# Substitutions in a nanobody against an FMN reductase-like protein

The target was an NADPH-dependent FMN reductase-like domain-containing protein from Methanomicrobiales.

Target sequence: MTRILAINGSPRKRGNTETVLDAFLRGAESAGAEISKITLVDIDHKNCRGCNACHKKGVCILTDDLTPIFEEVMSSDILVLASPIYSMTVTAEMKSFIDRGQFLWAQKFVTKTLSFSPEHLANHIGVYLGTSGQDILHIFDGAFPVVCAFFNDAGFSYTENVLFPGMDQHGGVKGWPESVAKAESEGRRIAGLLNSS

Starting nanobody, numbered sequentially along the chain: QVQLVESGGGLVQAGGSLRLSCAASGFTNPIVRMAWYRQAPGKEREWVAAIFPAGGRIRYADSVKGRFTISRDNAKNTVYLQMNSLKPEDTAVYYCNVQEEQFNRAAENYWGQGTQVTVSA

This is the structural model for those sequences.
């Protein structure tokens, strides 16, 4: 059974981003996927401190709610990073989560205990689900390298963007039912890329 | 320059067969996925089939399972869609799609020009 973990970096409960993310997850569940969602403002987590303690054994010395969440990341087939654009990139919440992935980077490049084969990457899909208030050309470009870095560290092939620019001109998601329908359709399609035939 | 050239479309009676080809060239990074999509008049483009070169995994949309077969030649730059038991509802423009890995962003999607498939009752 395809397992999908969604990390919701929006600070707004039941806002635009969470609404389209929930539609995406409904679509994926309708295709037979097992769904898990973590909302970052609901958990107690600390920022990476840049201490490099993970360079010794590939383990972060911080123990908080993120410890079991990273285990879930590593056991998932599809990882969805969902975030609105705040100040030209992902939210502070999402960036704090991404920074805590430094121990995975250390496993790949310092202790060299982690690597991902091309076949592994073909079976693990990274999805950025993004929203923006303004419909400005290139509004998401600042987010792409940030989420890509995490997908690379965690062994997900970053192949999917599900983007909803211009929420403000639609009056938010409530004024844009097509965004909900698109999100649901994309969730069904993407889960279908990994489901057994 | 990336180019995708579809061929093999046409008019066929229900129950008939067609084989689509897509010649792909100009990629400089690894290909993540090759796929076929289709778009009927007045409808959104929909995914039909995909092949993942690493590991050779193949997937189909439910509407075409058992009737369509996606394949790739050993030279890895041509993808095919064998369409059997065609139905009038298969009438659409069929598009080749290739995903190429990118630095610091999502894989890039490239699309062919499309080839018309018309299935008469």
């Amino acid at each position: 059974m395809t397992r999908i973990l969604a990390i919701n970096g929006s600070p707004r409960k039941r806002g635009n981003t969470e609404t389209v993310l929930d539609a995406f997850l409904r679509g994926a569940e309708s295709a037979g996927a097992e769904i898990s969602k973590i909302t970052l403002v609901d958990i107690d987590h600390k920022n990476c401190r840049g201490c490099n303690a993970c360079h010794k054994k590939g383990v972060c010395i911080l123990t908080d709610d993120l410890t079991p969440i990273f285990e879930e990341v590593m056991s998932s087939d599809i990882l969805v990073l969902a975030s609105p654009i705040y100040s030209m990139t992902v939210t502070a919440e999402m960036k704090s989560f991404i920074d805590r992935g430094q121990f995975l980077w250390a496993q790949k490049f310092v202790t060299k205990t982690l690597s991902f084969s091309p076949e592994h990457l073909a079976n693990h899909i990274g999805v950025y689900l993004g929203t923006s208030g303004q419909d400005i050309l290139h509004i998401f470009d600042g987010a792409f390298p940030v989420v890509c870095a995490f997908f690379n560290d965690a062994g997900f092939s970053y192949t999917e963007n599900v983007l909803f620019p211009g929420m403000d001109q639609h009056g938010g998601v409530k004024g844009w039912p097509e965004s909900v329908a698109k999100a649901e359709s994309e969730g069904r399609r993407i889960a279908g890329l990994l489901n057994s035939s | 320059q990336v180019q995708l050239v579809e061929s093999g479309g046409g008019l066929v009676q229900a129950g008939g067969s067609l084989r689509l080809s897509c010649a792909a060239s100009g990629f400089t990074n690894p290909i993540v996925r090759m796929a076929w999509y289709r778009q009927a008049p007045g409808k959104e483009r929909e995914w039909v089939a995909a092949i993942f070169p690493a590991g050779g995994r193949i997937r189909y949309a439910d509407s075409v399972k058992g009737r369509f077969t996606i394949s790739r030649d050993n030279a890895k730059n041509t993808v095919y869609l064998q369409m059997n038991s065609l139905k009038p509802e298969d009438t659409a423009v069929y598009y080749c799609n290739v995903q190429e890995e990118q630095f610091n962003r999502a894989a890039e999607n490239y699309w062919g020009q499309g080839t018309q498939v018309t299935v008469s009752a």

All structures and binding outcomes here were predicted by a computer model, and none was measured.

## The CDR loops

The first candidate, G55K/A106V, was predicted to bind far worse than the starting design, which remained the reference. In CDR2, Gly55 had only grazed the target's Glu119, while Ala106 in CDR3 had rested against the target's Tyr158. The model could not place the variant reliably. Losing glycine's flexibility or adding a branched side chain might have been responsible, but the two effects could not be separated.

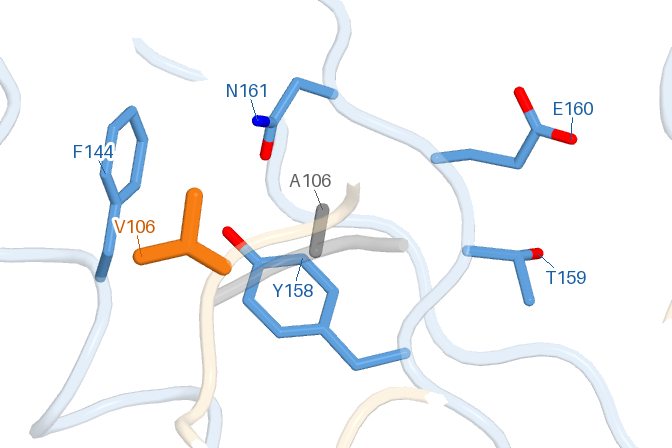
A106V laid onto the reference pose near target Phe144 and Tyr158 to Asn161, with the old side chain gray, the new one orange and target residues blue. Dashes in these pictures mark polar contacts in a single prediction; the text counts only contacts that most of the models share.

V32R/I58T also ranked far worse and was dropped. Val32 in CDR1 had lightly touched the target's Ser157 and Thr159, and Ile58 in CDR2 had made no consistent contact. No dependable binding arrangement emerged, and these sparse original contacts did not explain why.

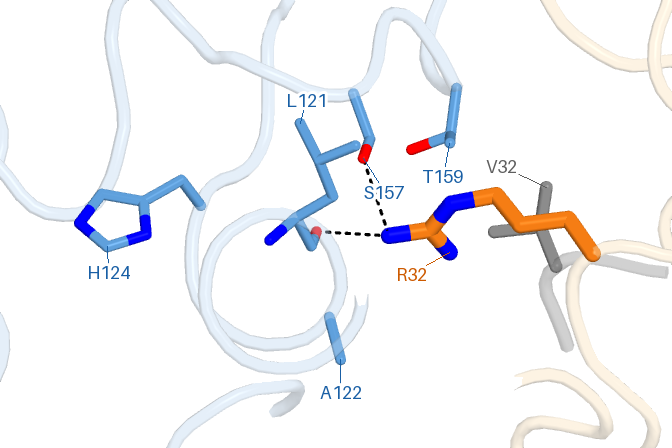
V32R near target Ala122, His124, Ser157 and Thr159.

R59V, in CDR2, was predicted to bind better and became the reference. Arg59 had hydrogen-bonded to the backbone of target Leu194 and Asn195 and leaned on Asn195. Valine merely brushed target Gly192, Leu193 and Asn195, and the binder's framework Trp47 lost its contact with target Arg189. The lost contacts did not account for a gain, though a short, uncharged side chain may have fitted more easily against the end of this target helix.

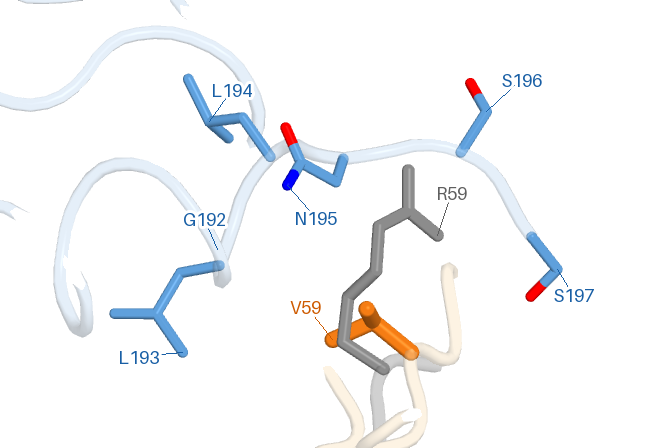
R59V beside target Gly192 to Ser197.

R105S, in CDR3, was predicted to be neutral and was not kept. Arg105 had lain against target Phe144, whereas serine only skimmed Phe144, Cys148 and Tyr158. The binder's Trp47 regained target Arg189, and its Gln99 lost a hydrogen bond to target Glu160. The long arginine side chain appeared dispensable.

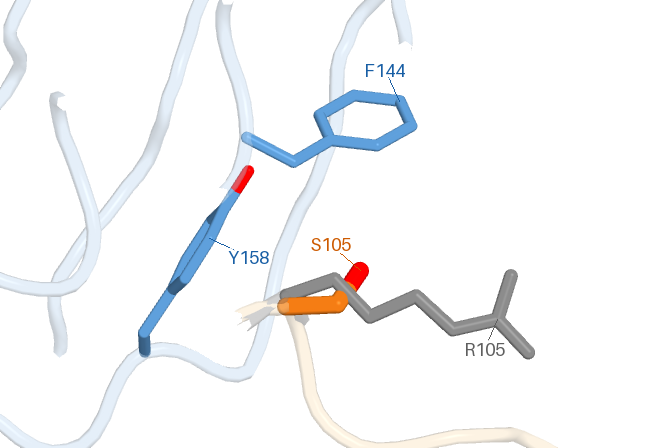
R105S beside target Phe144 and Tyr158.

By the model, R57N/R105W was far less likely to bind, so the reference stood. Arg57 in CDR2 had hydrogen-bonded to the backbone of target Ala122 and Leu193, and had both bonded to and rested on Asn123. The variant could not be positioned with confidence. Asparagine was probably too short to bridge those two target helices, although tryptophan replacing Arg105 beside target Phe144 could also have contributed.

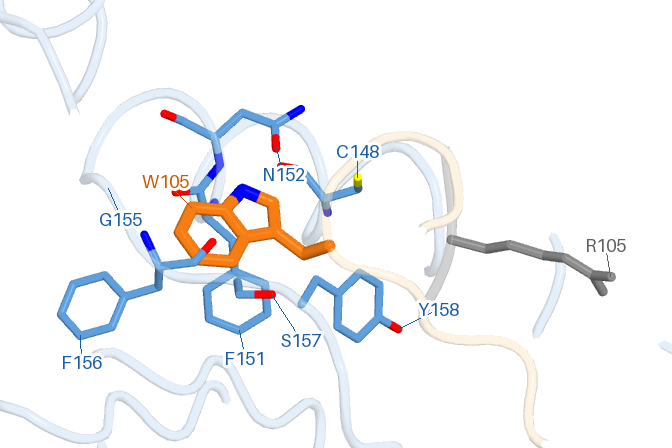
R105W laid onto the reference pose near target Cys148, Phe151, Asn152 and Tyr158.

## CDR2 and CDR3 along the target's loops

I58T on its own ranked better and joined R59V in the reference. Where Ile58 had lacked a steady partner, Thr58 formed a backbone hydrogen bond with target Ser197, and binder Trp47 again met target Arg189. Because the new bond involved the main chain, threonine may have helped by adjusting how this stretch sat. The result also cast suspicion on V32R in the earlier pair, although that candidate had still carried Arg59.

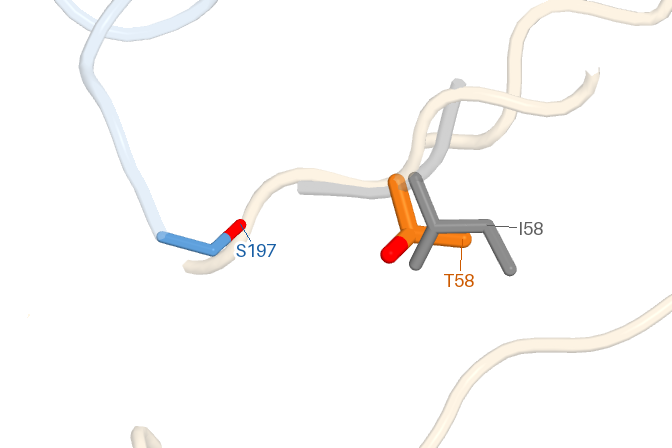
I58T beside target Ser197.

Q99R was predicted to be strongly deleterious and was set aside. Gln99 in CDR3 had hydrogen-bonded to the backbone of target Thr159, and with arginine the model found no convincing complex. Although target Glu160 offered an opposite charge nearby, the longer side chain probably could not reproduce the geometry of glutamine's bond.

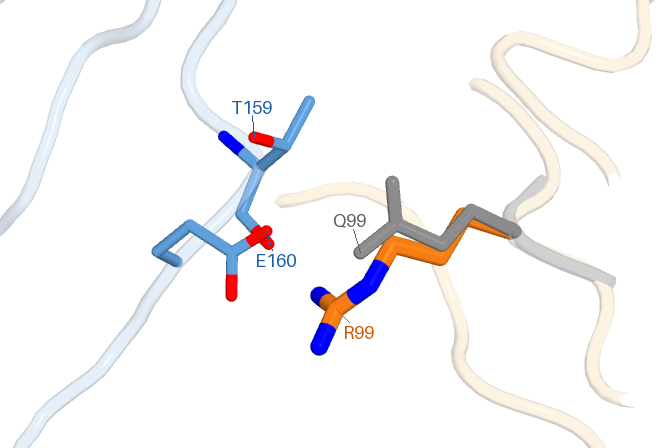
Q99R laid onto the reference pose near target Thr159 and Glu160.

V59S/R105S was predicted to bind better, and both substitutions entered the reference. Val59 had by then settled against target Leu193; serine kept that contact and added a hydrogen bond to its backbone. Ser105 again traded arginine's contact with target Phe144 for glancing ones. Elsewhere, binder Arg57 came to rest on target Leu194, and Thr58 gained a further hydrogen bond to target Ser197. A small hydroxyl is well suited to the exposed backbone at a helix end, and R105S had been neutral earlier, so Ser59 was the likelier contributor, though it was never tested alone.

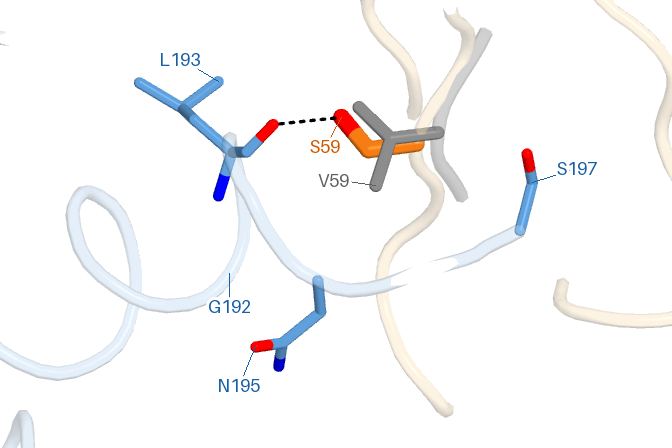
V59S beside target Gly192, Leu193, Asn195 and Ser197.

## CDR3 at the target's aromatic residues

S105L was expected to hurt binding, and serine stayed. Leucine made firmer contact with target Phe144 than serine had, but the binder's neighboring Asn104 came away from target Pro145. A hydrophobic side chain against an aromatic ring is usually attractive, yet here it may have shifted the loop at a greater cost. Size alone was an unlikely explanation, since arginine had done about as well as serine.

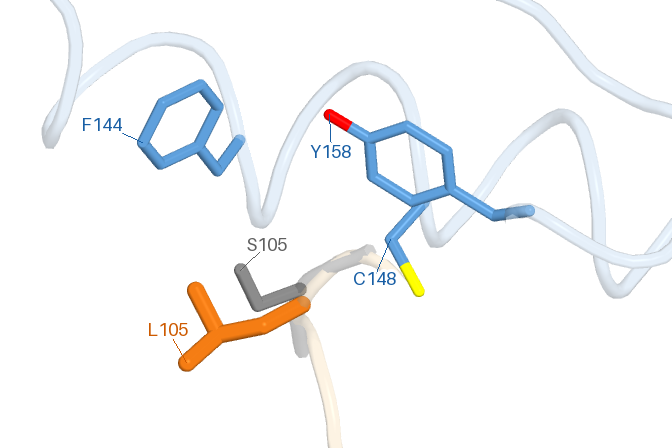
S105L near target Phe144, Cys148 and Tyr158.

A106I left predicted binding about the same and was not adopted. Alanine had contacted only target Tyr158, while isoleucine extended along Thr159, Glu160 and Asn161 as well. However, binder Asn104 lost target Pro145, and binder Arg57 exchanged its backbone bonds with target Ala122 and Leu193 for one with Leu194. The wider contact seemed to be offset by these rearrangements.

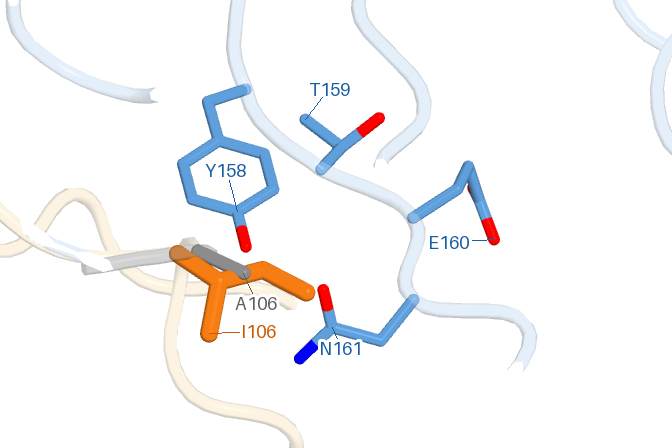
A106I along target Tyr158 to Asn161.

## Across the target's strand and helices

R33Y/R57K ranked far worse and was discarded. Arg33 in CDR1 had formed a salt bridge with target Glu160 and lain against Leu193, despite the like charge of target Arg189 nearby. Binder Arg57 had linked target Ala122, Asn123 and Leu193 while resting on Leu194. The variant had no reliable placement. Tyrosine lacks the charge for a salt bridge, and lysine lacks arginine's broad, planar hydrogen-bonding group, so either change could have mattered.

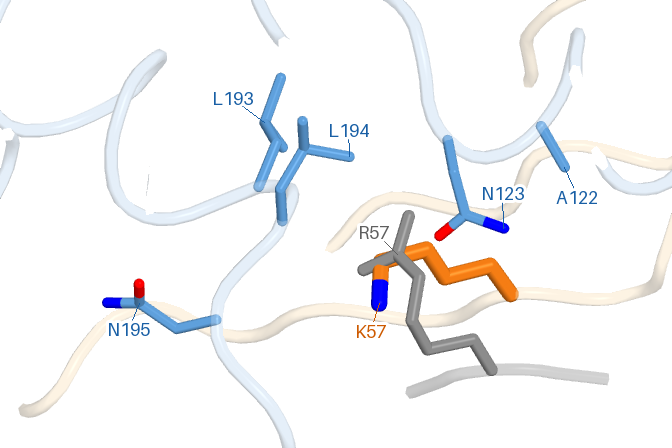
R57K near target Ala122, Asn123, Leu193, Leu194 and Asn195.

The model judged R33H/G55Y far less likely to bind, leaving the reference unchanged. Again, it could not settle on a complex. Histidine is shorter than arginine and mostly uncharged at neutral pH, making it a poor replacement in the bridge to target Glu160. Tyrosine also added bulk where Gly55 had just grazed target Glu119, so the cause remained ambiguous.

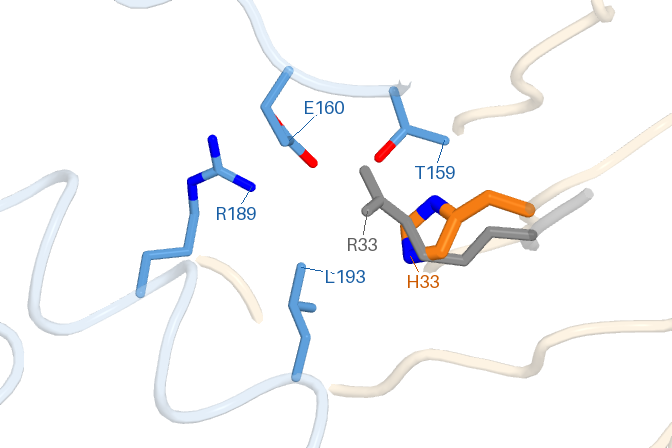
R33H near target Thr159, Glu160, Arg189 and Leu193.

V32Q/A106F was predicted to bind far worse and was not carried forward, although the model did place it. Gln32 brushed target Ser157 and Thr159 as valine had. Phe106 spread from target Tyr158 to Asn161, and binder Arg57 switched its backbone bonding from target Ala122 and Leu193 to Leu194, both much as with Ile106. This time binder Thr58 also lost a hydrogen bond to target Ser197. The rigid ring may have displaced the binder more than isoleucine did, but an effect of Gln32 could not be excluded.

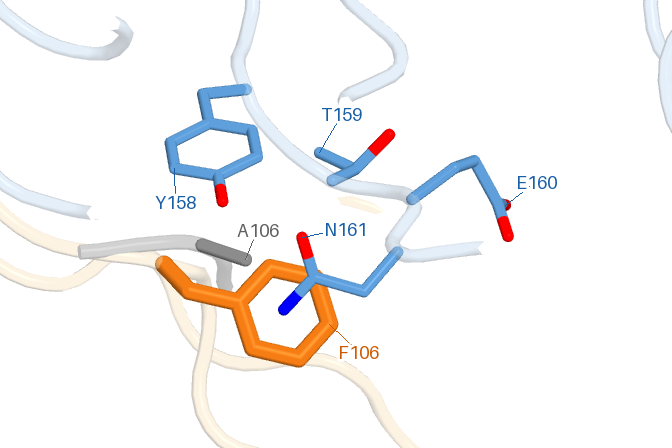
A106F along target Tyr158 to Asn161.

R33W alone was predicted to be strongly deleterious, so arginine was retained. No trustworthy arrangement was found once the salt bridge to target Glu160 was removed. Tryptophan eliminated the like charge near target Arg189 and offered a hydrophobic face for Leu193, but apparently neither compensated. This single substitution suggested that losing Arg33 could also have been enough to explain the tyrosine and histidine candidates.

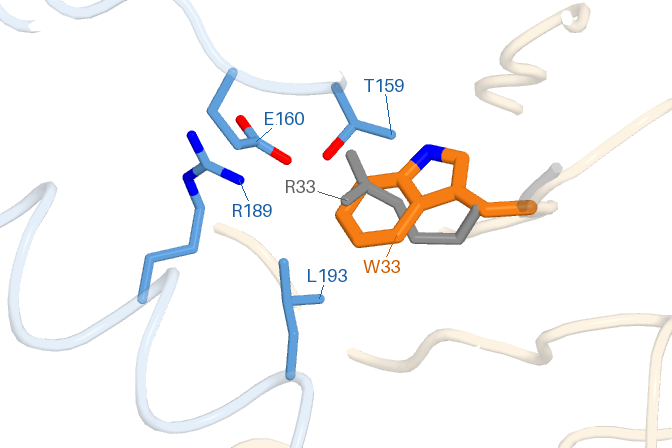
R33W laid onto the reference pose near target Thr159, Glu160, Arg189 and Leu193.

F52T/S59G, both in CDR2, ranked about level with the reference and did not replace it. Thr52 contacted target Ala122 as phenylalanine had. Gly59 gave up serine's hydrogen bond to target Leu193 and only skimmed the end of that helix, while the binder's Thr58 and Tyr60 gained backbone bonds to target Ser196 and Asn195, respectively. Binder Arg57 shifted from the target's Ala122 and Leu193 backbone to that of Leu194, and binder Arg33 moved clear of target Arg189. The gains and losses apparently balanced.

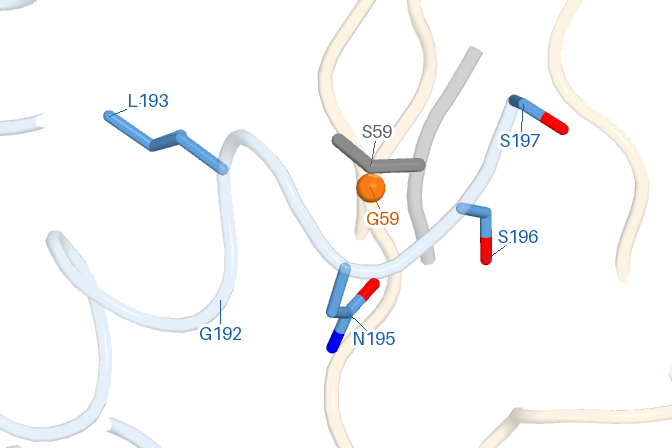
S59G near target Gly192, Leu193, Asn195, Ser196 and Ser197.

R57W was expected to hurt binding severely and was rejected. Arg57 had bonded to target Ala122, Asn123 and Leu193 and rested on Leu194; with tryptophan, the complex could not be modelled confidently. A rigid ring with a lone hydrogen-bond donor probably could not span those partners. The asparagine and lysine candidates were consistent with a need for arginine, but only this one isolated the position.

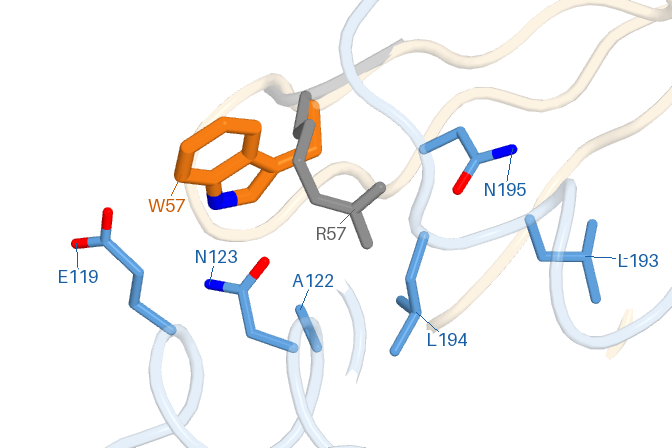
R57W laid onto the reference pose near target Glu119, Ala122, Asn123 and Leu193 to Asn195.

## The whole interface

The best design overall came from the V59S/R105S candidate and differed from the start by I58T/R59S/R105S. It was predicted to bind far better than the starting nanobody, with a confidently modelled interface.

Final sequence: QVQLVESGGGLVQAGGSLRLSCAASGFTNPIVRMAWYRQAPGKEREWVAAIFPAGGRTSYADSVKGRFTISRDNAKNTVYLQMNSLKPEDTAVYYCNVQEEQFNSAAENYWGQGTQVTVSA

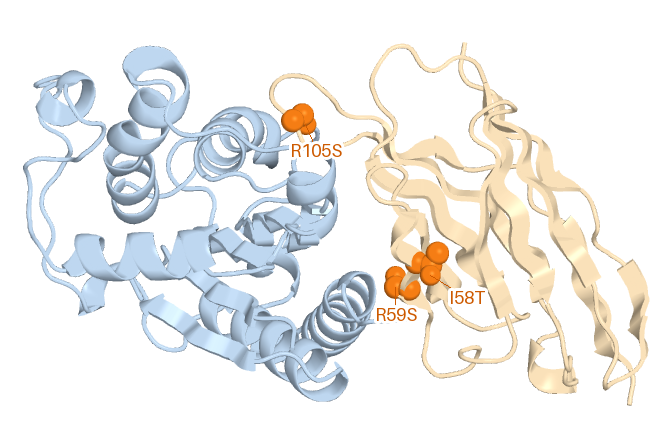
The final complex, with the target pale blue, the binder pale orange and the side chains that differ from the start as orange spheres.

The predictions favored keeping three polar anchors on the binder: Arg33 for the salt bridge to target Glu160, Arg57 to link the target helices carrying Ala122 and Leu193, and Gln99 for the backbone of target Thr159. Every candidate that replaced one of them ranked far worse.

Near the end of the target sequence, the model preferred small polar residues, with Thr58 bonding to target Ser197 and Ser59 to target Leu193. Arginine was less favorable at binder position 59, while glycine was tolerated alongside Thr52. In CDR3, serine sufficed at position 105 and alanine at 106. Supporting contacts, never varied, included framework Tyr37 and Trp47 against target Arg189, and the binder's Ala107 pairing backbone to backbone with target Tyr158.

The predictions argued against aromatic replacements for the anchoring arginines, arginine at position 99 and leucine at 105, and showed no benefit from enlarging position 106. Changes at binder positions 32 and 55 appeared only in poorly ranked pairs, so they warranted caution without being individually ruled out. Overall, the model favored intact polar anchors and compact, hydrogen-bonding neighbors over added hydrophobic bulk.